A minibinder for a Mesorhizobium YozE SAM-like domain-containing protein

The target was a YozE SAM-like domain-containing protein from Mesorhizobium, possibly a single domain of it.

Target sequence: MSPAYRSAAAWIDQALGHLAEAVEQMPDDRFLSEHQAAHDEPRSASVDMVATVFEREWWRRYPGGRDE

Starting binder sequence: SEEEAEREAFIEAALKVKEVYSELEDLLKKFPDDPIAQLAIQVVRYLKDFIEKLASGEIEVPSESRRKVYRLLIEQIKASKELIKELKKEAEEN

The two are predicted to dock like this:
Amino acid sequence: MSPAYRSAAAWIDQALGHLAEAVEQMPDDRFLSEHQAAHDEPRSASVDMVATVFEREWWRRYPGGRDE
Amino acid sequence: SEEEAEREAFIEAALKVKEVYSELEDLLKKFPDDPIAQLAIQVVRYLKDFIEKLASGEIEVPSESRRKVYRLLIEQIKASKELIKELKKEAEEN
Repeated sequence: MSPAYRSAAAWIDQALGHLAEAVEQMPDDRFLSEHQAAHDEPRSASVDMVATVFEREWWRRYPGGRDE
Repeated sequence: SEEEAEREAFIEAALKVKEVYSELEDLLKKFPDDPIAQLAIQVVRYLKDFIEKLASGEIEVPSESRRKVYRLLIEQIKASKELIKELKKEAEEN
């Protein structure tokens, strides 16, 4: 397993963390739009990772769900 | 004005992230047998599209959040340049 593998993995983790912090700053209407867009992508490992960032923020904002 | 200068710096930072991401993507392609490098390419492509929306104003950052997001852009430039440095070193050793 190469050093590039470990460096790329660390970068991915850091990049998704930065994305999560940026998503926290979105107003609700924009957040809902980008959340929908992330979930509309065809499924793949990268899409799943990004969708997870938005899903975690969704439950942080709406712990009882939107319909409440 | 100070507000205008902050907006210009924000846009400049976003454009710099795009530039660095393009270089990073090209370098990651040199490791086609590395599944994590290939995954990183997909993350770079997603984030590049997101950053373009920030630079163009399609995604508007509220003024109270602009400094925080600016810092995140600066951190992404730093982290990405560090990975680029590591990839160039790896490519030269092989």

All structures, and the effect of every sequence change, were computed rather than measured.

The first mutant changed the binder's isoleucine 36 to methionine and glutamate 52 to glutamine, both in helix 2. Predicted affinity increased. Ile36 had rested against the target's Tyr5, Ala8 and Ala9, and the longer, unbranched methionine kept all three while reaching Ile12. Residue 52 had no lasting target contact in either form, so the added nonpolar packing was the likelier cause, although neither swap was tested alone. This mutant became the running best.

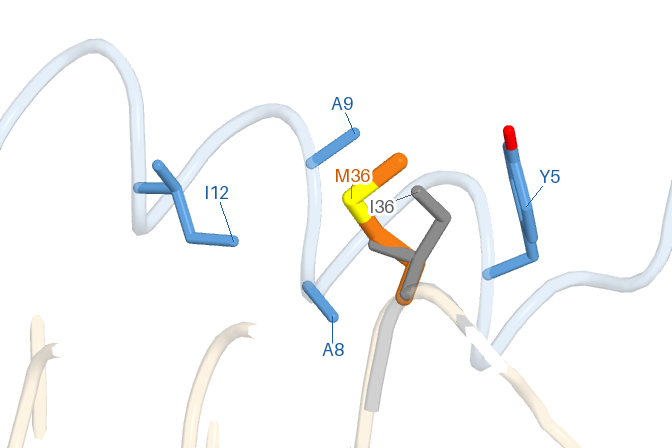
Isoleucine 36 to methionine beside target Tyr5, Ala8, Ala9 and Ile12, with the old side chain gray, the new one orange and target residues blue. Here and below, any dashes link polar atoms that lie close in one sampled model; the description keeps to bonds found in a majority of the models.

Alanine 37 to isoleucine and leucine 39 to methionine, also in helix 2, decreased predicted affinity sharply. Ala37 had only grazed the target's Ala8, and the bulkier isoleucine found little more. Met39 held target Ile12 and Met49 but gave up Ala45 and Ser46. The binder's loop residue Asp34 also lost its hydrogen bonds to target Ser2 and the Tyr5 backbone, suggesting that the swaps had unsettled this end of the interface.

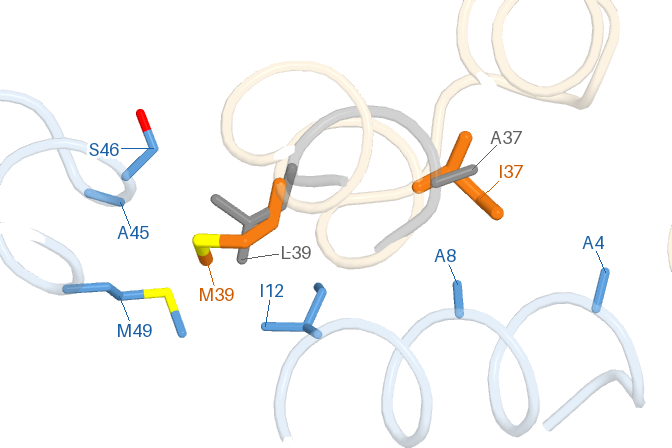
Leucine 39 to methionine and alanine 37 to isoleucine, with target Ala4, Ala8, Ile12, Ala45, Ser46 and Met49.

The next mutant combined lysine 53 to glutamate and glutamate 58 to glutamine in helix 2 with lysine 68 to alanine in helix 3. Predicted affinity decreased. Lys53 had formed a salt bridge with the target's Glu34, and the reversal put two negative charges together, a plausible source of the loss. Gln58 retained a backbone hydrogen bond to target Arg30, while Ala68 shed only a marginal contact with target Gln25.

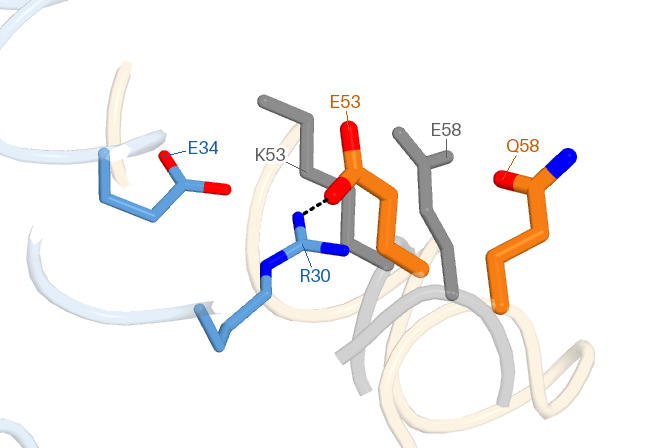
Lysine 53 to glutamate and glutamate 58 to glutamine, with target Arg30 and Glu34.

With tyrosine 46 to glutamate in helix 2 and glutamate 90 to aspartate in helix 3, predicted affinity was essentially unchanged. Glu46 stayed against the target's Val50 but left Leu19 and sat near the like-charged Glu41. Asp90 kept a hydrogen bond to the backbone of target Ala4 with less packing. The contacts did not explain why these losses cost so little, and the swaps were not kept.

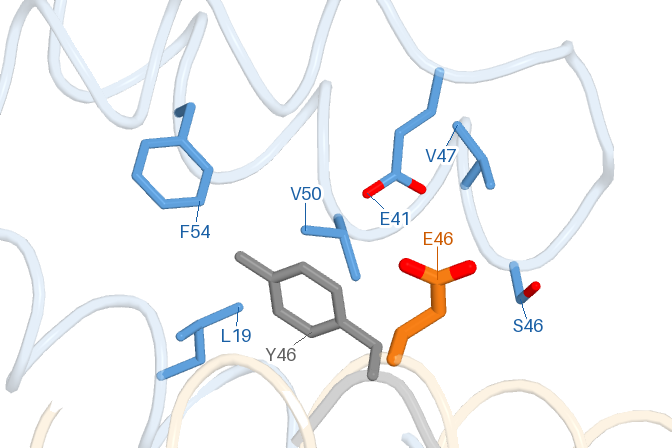
Tyrosine 46 to glutamate among target Leu19, Glu41, Ser46, Val47, Val50 and Phe54.

Predicted affinity fell when aspartate 34 to glutamate was joined by leucine 47 to lysine in helix 2 and leucine 72 to glutamine in helix 3. The longer acid at 34 lost both of its hydrogen bonds. Lys47 exchanged packing on the target's Leu19 for a hydrogen bond to the Ala15 backbone, and Gln72 exchanged packing on target Glu21 and Ala22 for a hydrogen bond to Glu21. The new polar contacts apparently did not repay what was lost.

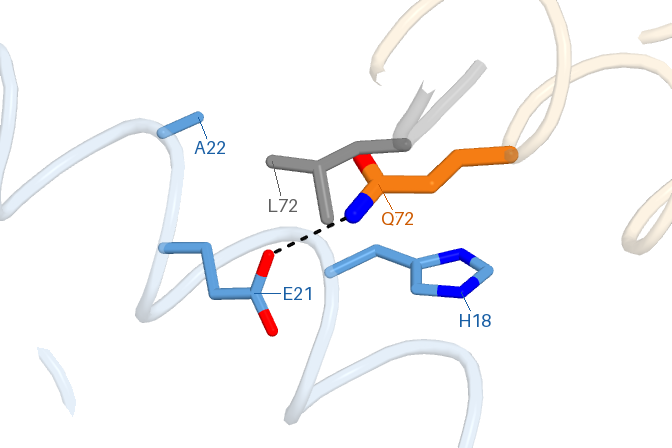
Leucine 72 to glutamine, with target His18, Glu21 and Ala22.

Phenylalanine 31 to isoleucine, glutamine 42 to asparagine and glutamate 58 to glycine together lowered predicted affinity. Asn42 sat more firmly on the target's Ser46, and Gly58 preserved the backbone hydrogen bond to target Arg30. In the binder's loop, however, Ile31 scarcely reached target Ala4, where the phenylalanine had packed, and Asp34 let go of target Ser2 and Tyr5. The aromatic ring may have helped hold that loop in place.

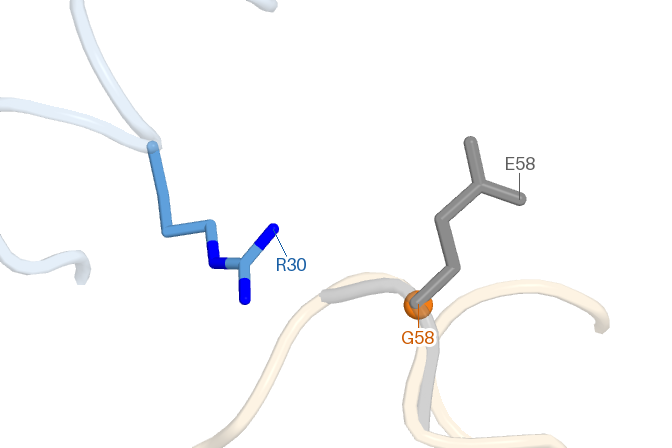
Glutamate 58 to glycine beside target Arg30.

A mutant pairing alanine 37 to isoleucine with leucine 72 to glutamine showed a large decrease in predicted affinity. No reliable binding arrangement emerged, so its contacts could not be read. Both mutants containing Ile37 had now fared very poorly, hinting that this position beside the target's Ala8 had little room for a branched side chain, though the swap was never isolated.

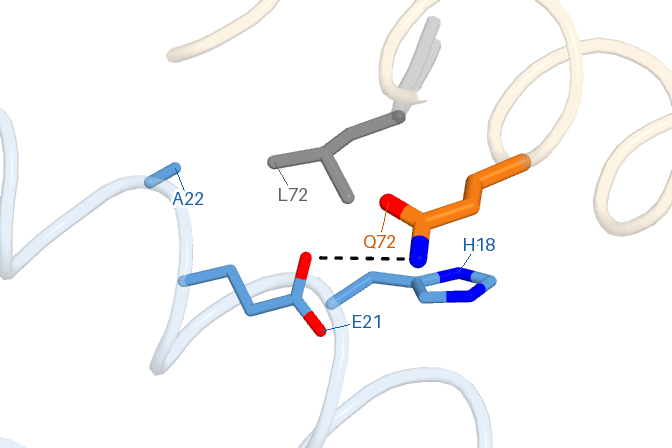
Leucine 72 to glutamine, shown with target His18, Glu21 and Ala22.

Glutamine 42 to glycine, glutamate 58 to isoleucine and isoleucine 59 to glutamate, all in helix 2, increased predicted affinity. None of the new side chains explained this directly. Gly42 remained at the fringe of the target's Ser46, residue 58 lost its hydrogen bond to target Arg30, and residue 59 left target Met26, Arg30 and Glu34. Elsewhere, the binder's Tyr46 moved from target Leu19 to Ala38 and Glu41, and its Phe50 gained target Glu34. The helix may have settled into a better fit. All three swaps were carried into the new running best.

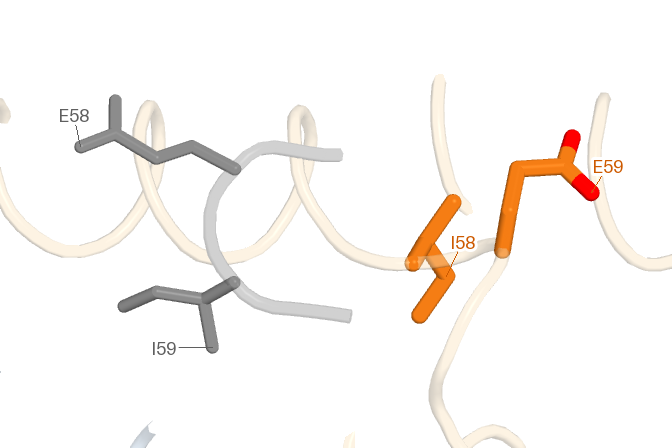
Isoleucine 59 to glutamate and glutamate 58 to isoleucine, with the old binder laid onto the new pose and no target residue near enough to draw.

In helix 3, leucine 72 to phenylalanine, glutamate 86 to alanine and glutamate 90 to proline brought a steep drop in predicted affinity. Phe72 reached the target's Leu19 but left Glu21, and the binder lost the packing of Tyr21 on target Trp11 and of Gln76 on target His18. The ring may have been too large for its place. Ala86 remained peripheral, while Pro90, a poor fit for a helix, abandoned target Pro3 and Ala4.

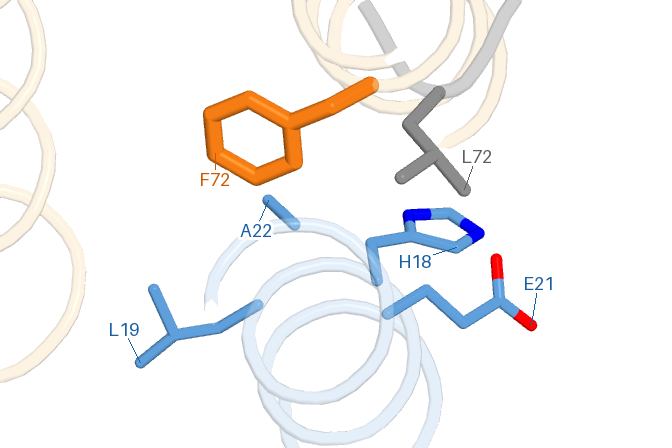
Leucine 72 to phenylalanine, with target His18, Leu19, Glu21 and Ala22.

Three charges were introduced by proline 35 to aspartate, valine 44 to arginine and leucine 87 to glutamate. Predicted affinity decreased greatly, and the complex could not be modelled with confidence. The original residues had packed on the target's Tyr5, Trp11 and Ala4, respectively. Charged groups are costly to strip of water, which probably made them poor partners for these largely nonpolar surfaces.

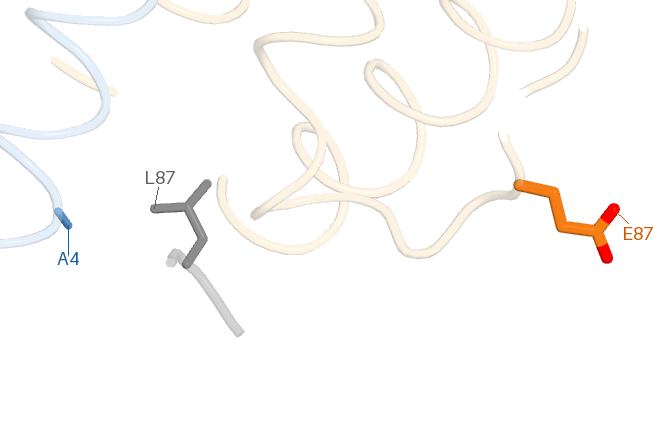
Leucine 87 to glutamate beside target Ala4, with the mutant laid onto the earlier design's pose.

Methionine 36 to isoleucine, leucine 47 to isoleucine and leucine 54 to tyrosine, all in helix 2, reduced predicted affinity. The reversion at 36 removed that residue's contact with the target's Ile12, consistent with a benefit from methionine's reach. Ile47 kept target Leu19 and added Ala15, and residue 54 still only brushed target Arg30. The binder's loop also suffered, as Phe31 left target Ala4 and Asp34 lost both hydrogen bonds.

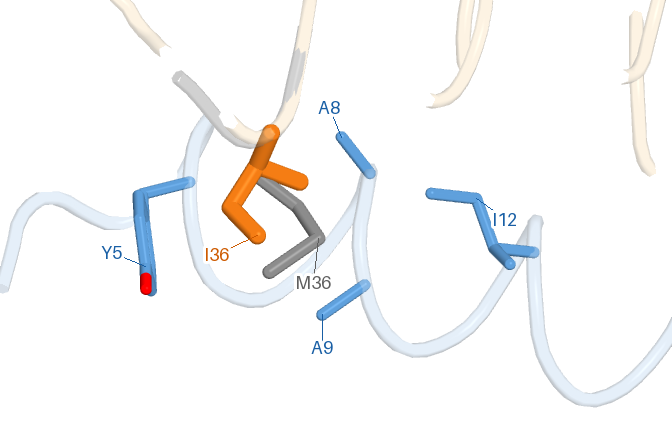
Methionine 36 to isoleucine, with target Tyr5, Ala8, Ala9 and Ile12.

Aspartate 34 to proline with glutamate 90 to aspartate also gave a decrease in predicted affinity. Proline could not make the hydrogen bonds to the target's Ser2 and Tyr5, and the binder's neighboring Pro35 slipped off Tyr5. Asp90 kept target Ala4 but lost Pro3. Because Asp90 had been tolerated in an earlier mutant, the loop swap was the more probable cause.

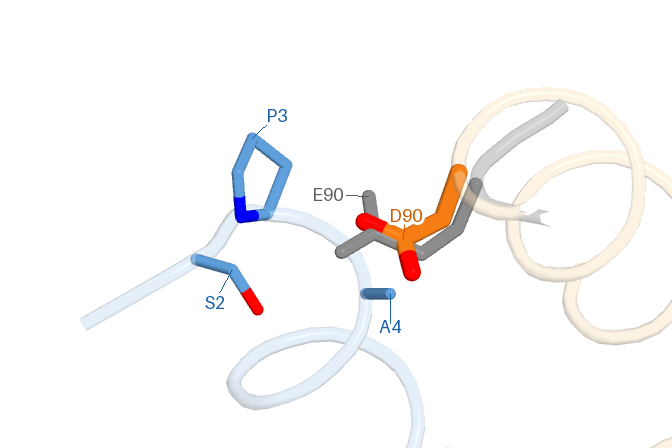
Glutamate 90 to aspartate, with target Ser2, Pro3 and Ala4.

After phenylalanine 31 to alanine, lysine 53 to glycine and glycine 57 to lysine, predicted affinity was lower. Ala31 no longer reached the target's Ala4, and the binder's Asp34 lost its hydrogen bonds, as it had with Ile31. Gly53 forfeited the salt bridge to target Glu34 and a backbone hydrogen bond to Arg30. The lysine one helical turn away at 57 was no substitute, lying only at the edge of target Arg30.

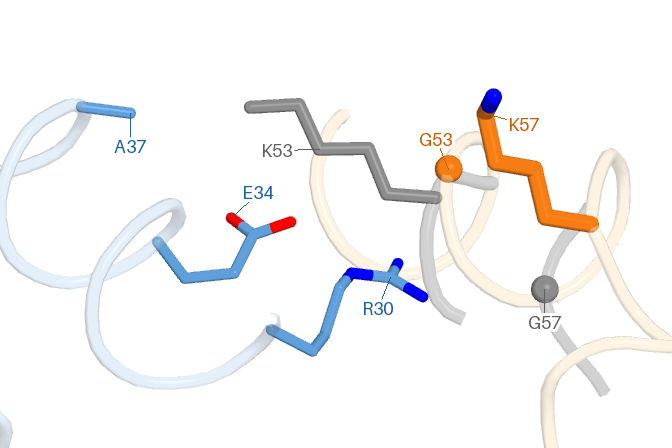
Lysine 53 to glycine and glycine 57 to lysine, with target Arg30, Glu34 and Ala37.

Methionine 36 to valine, leucine 39 to phenylalanine and tyrosine 46 to leucine caused a large loss of predicted affinity. Val36, like isoleucine, fell short of the target's Ile12. Leu46 traded target Ala38 and Glu41 for Ser46 and Val47. Phe39 touched the same four target residues as the leucine, so the contacts alone hardly accounted for the size of the loss, though the rigid ring may have fitted them less well.

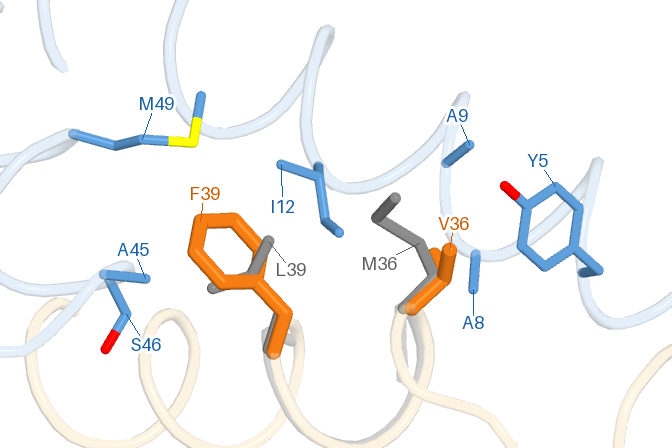
Leucine 39 to phenylalanine and methionine 36 to valine, with target Tyr5, Ala8, Ala9, Ile12, Ala45, Ser46 and Met49.

Larger side chains came with leucine 39 to tyrosine, phenylalanine 50 to tryptophan and leucine 72 to phenylalanine. Predicted affinity dropped markedly. Tyr39 lost the target's Ile12, and Phe72 lost target Glu21 and Ala22. Trp50 left target Phe54 and hydrogen-bonded to Glu34, while the binder's Lys53 lost its salt bridge to that same glutamate. As in the other Phe72 mutant, binder Tyr21 came away from target Trp11. The added bulk seemed to disturb packing that was already snug.

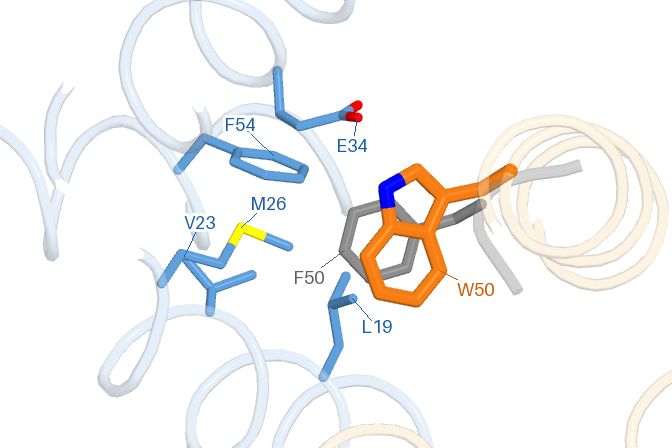
Phenylalanine 50 to tryptophan, with target Leu19, Val23, Met26, Glu34 and Phe54.

Leucine 54 to methionine and leucine 83 to methionine left predicted affinity about where it was. Residue 54 remained marginal beside the target's Arg30, and Met83 in helix 3 covered target Ser7, Ala8 and Trp11 just as leucine had. A flexible nonpolar side chain of similar size appeared acceptable at both sites, and the running best stood.

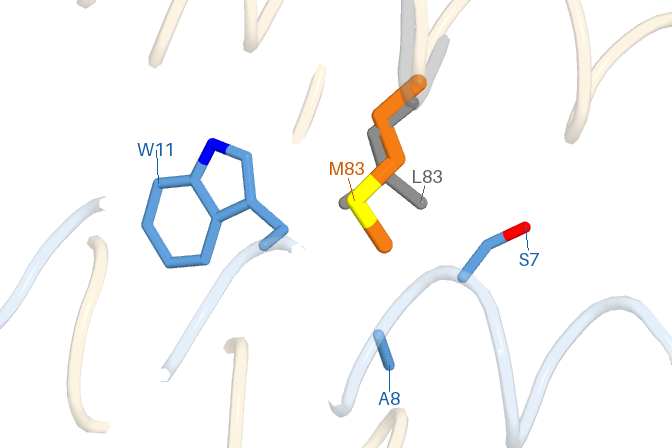
Leucine 83 to methionine, with target Ser7, Ala8 and Trp11.

Proline 35 to glutamate, glycine 42 to alanine and leucine 47 to alanine, all in helix 2, decreased predicted affinity. Glu35 lost the target's Tyr5, Ala47 was too short to reach target Leu19, and Ala42 stayed barely in range of target Ser46. The binder's Tyr46 and Phe50 also gave up the contacts they had gained when Gly42, Ile58 and Glu59 arrived. Either the lost packing or this rearrangement could have contributed.

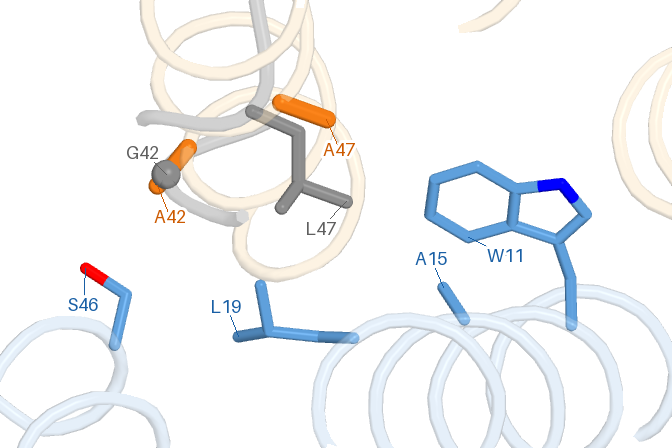
Leucine 47 to alanine and glycine 42 to alanine, with target Trp11, Ala15, Leu19 and Ser46.

Tyrosine 46 to phenylalanine, serine 65 to alanine and glutamine 76 to leucine lowered predicted affinity. Phe46 shifted from the target's Ala38 and Glu41 toward Leu19 and Phe54. In helix 3, Ala65 lost the hydrogen bond to target Gln25, and Leu76 kept its packing on target Ala15 and His18 but could not hydrogen-bond to the histidine. Since position 46 had earlier tolerated glutamate, the two missing hydrogen bonds offered the simpler explanation.

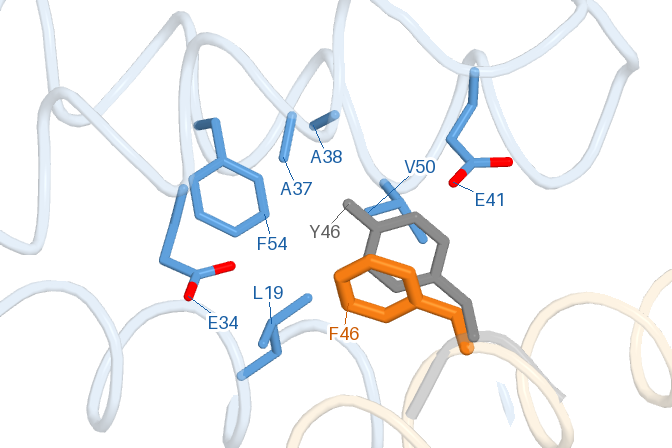
Tyrosine 46 to phenylalanine, with target Leu19, Glu34, Ala37, Ala38, Glu41, Val50 and Phe54.

The best design overall was the eighth mutant, carrying Met36, Gly42, Gln52, Ile58 and Glu59. Its predicted affinity was far above that of the starting binder, and its interface was modelled with confidence.

Final binder sequence: SEEEAEREAFIEAALKVKEVYSELEDLLKKFPDDPMAQLAIGVVRYLKDFIQKLASGIEEVPSESRRKVYRLLIEQIKASKELIKELKKEAEEN

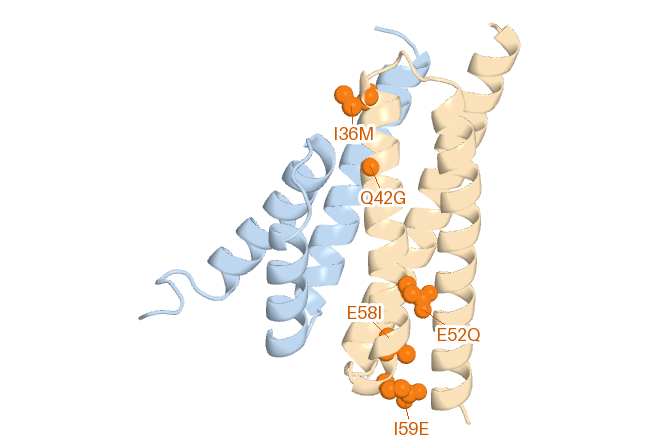
The whole final complex, with the target pale blue, the binder pale orange and side chains that differ from the start as orange spheres.

The predictions favored a nonpolar binder face with carefully matched side-chain sizes, though each position was judged from combined swaps. Methionine at 36 and leucine at 39 covered the target's Ile12, Leu47 and Phe50 covered target Leu19, and Leu72 lay against target His18, Glu21 and Ala22. Target Trp11 was surrounded by the binder's Tyr21, Leu24, Ala40, Val43, Val44 and Leu83, with a hydrogen bond from Ser80. Around this core, the predictions favored a short acid at 34 for target Ser2 and Tyr5, supported by Phe31 and Pro35, a positive charge at 53 for target Glu34, and hydrogen-bonding side chains at 65 and 76 for target Gln25 and His18. They argued against bulk at binder position 37, aromatic rings at 39 and 72, proline at 34 or 90, and charges at the packing positions 35, 44, 47 and 87.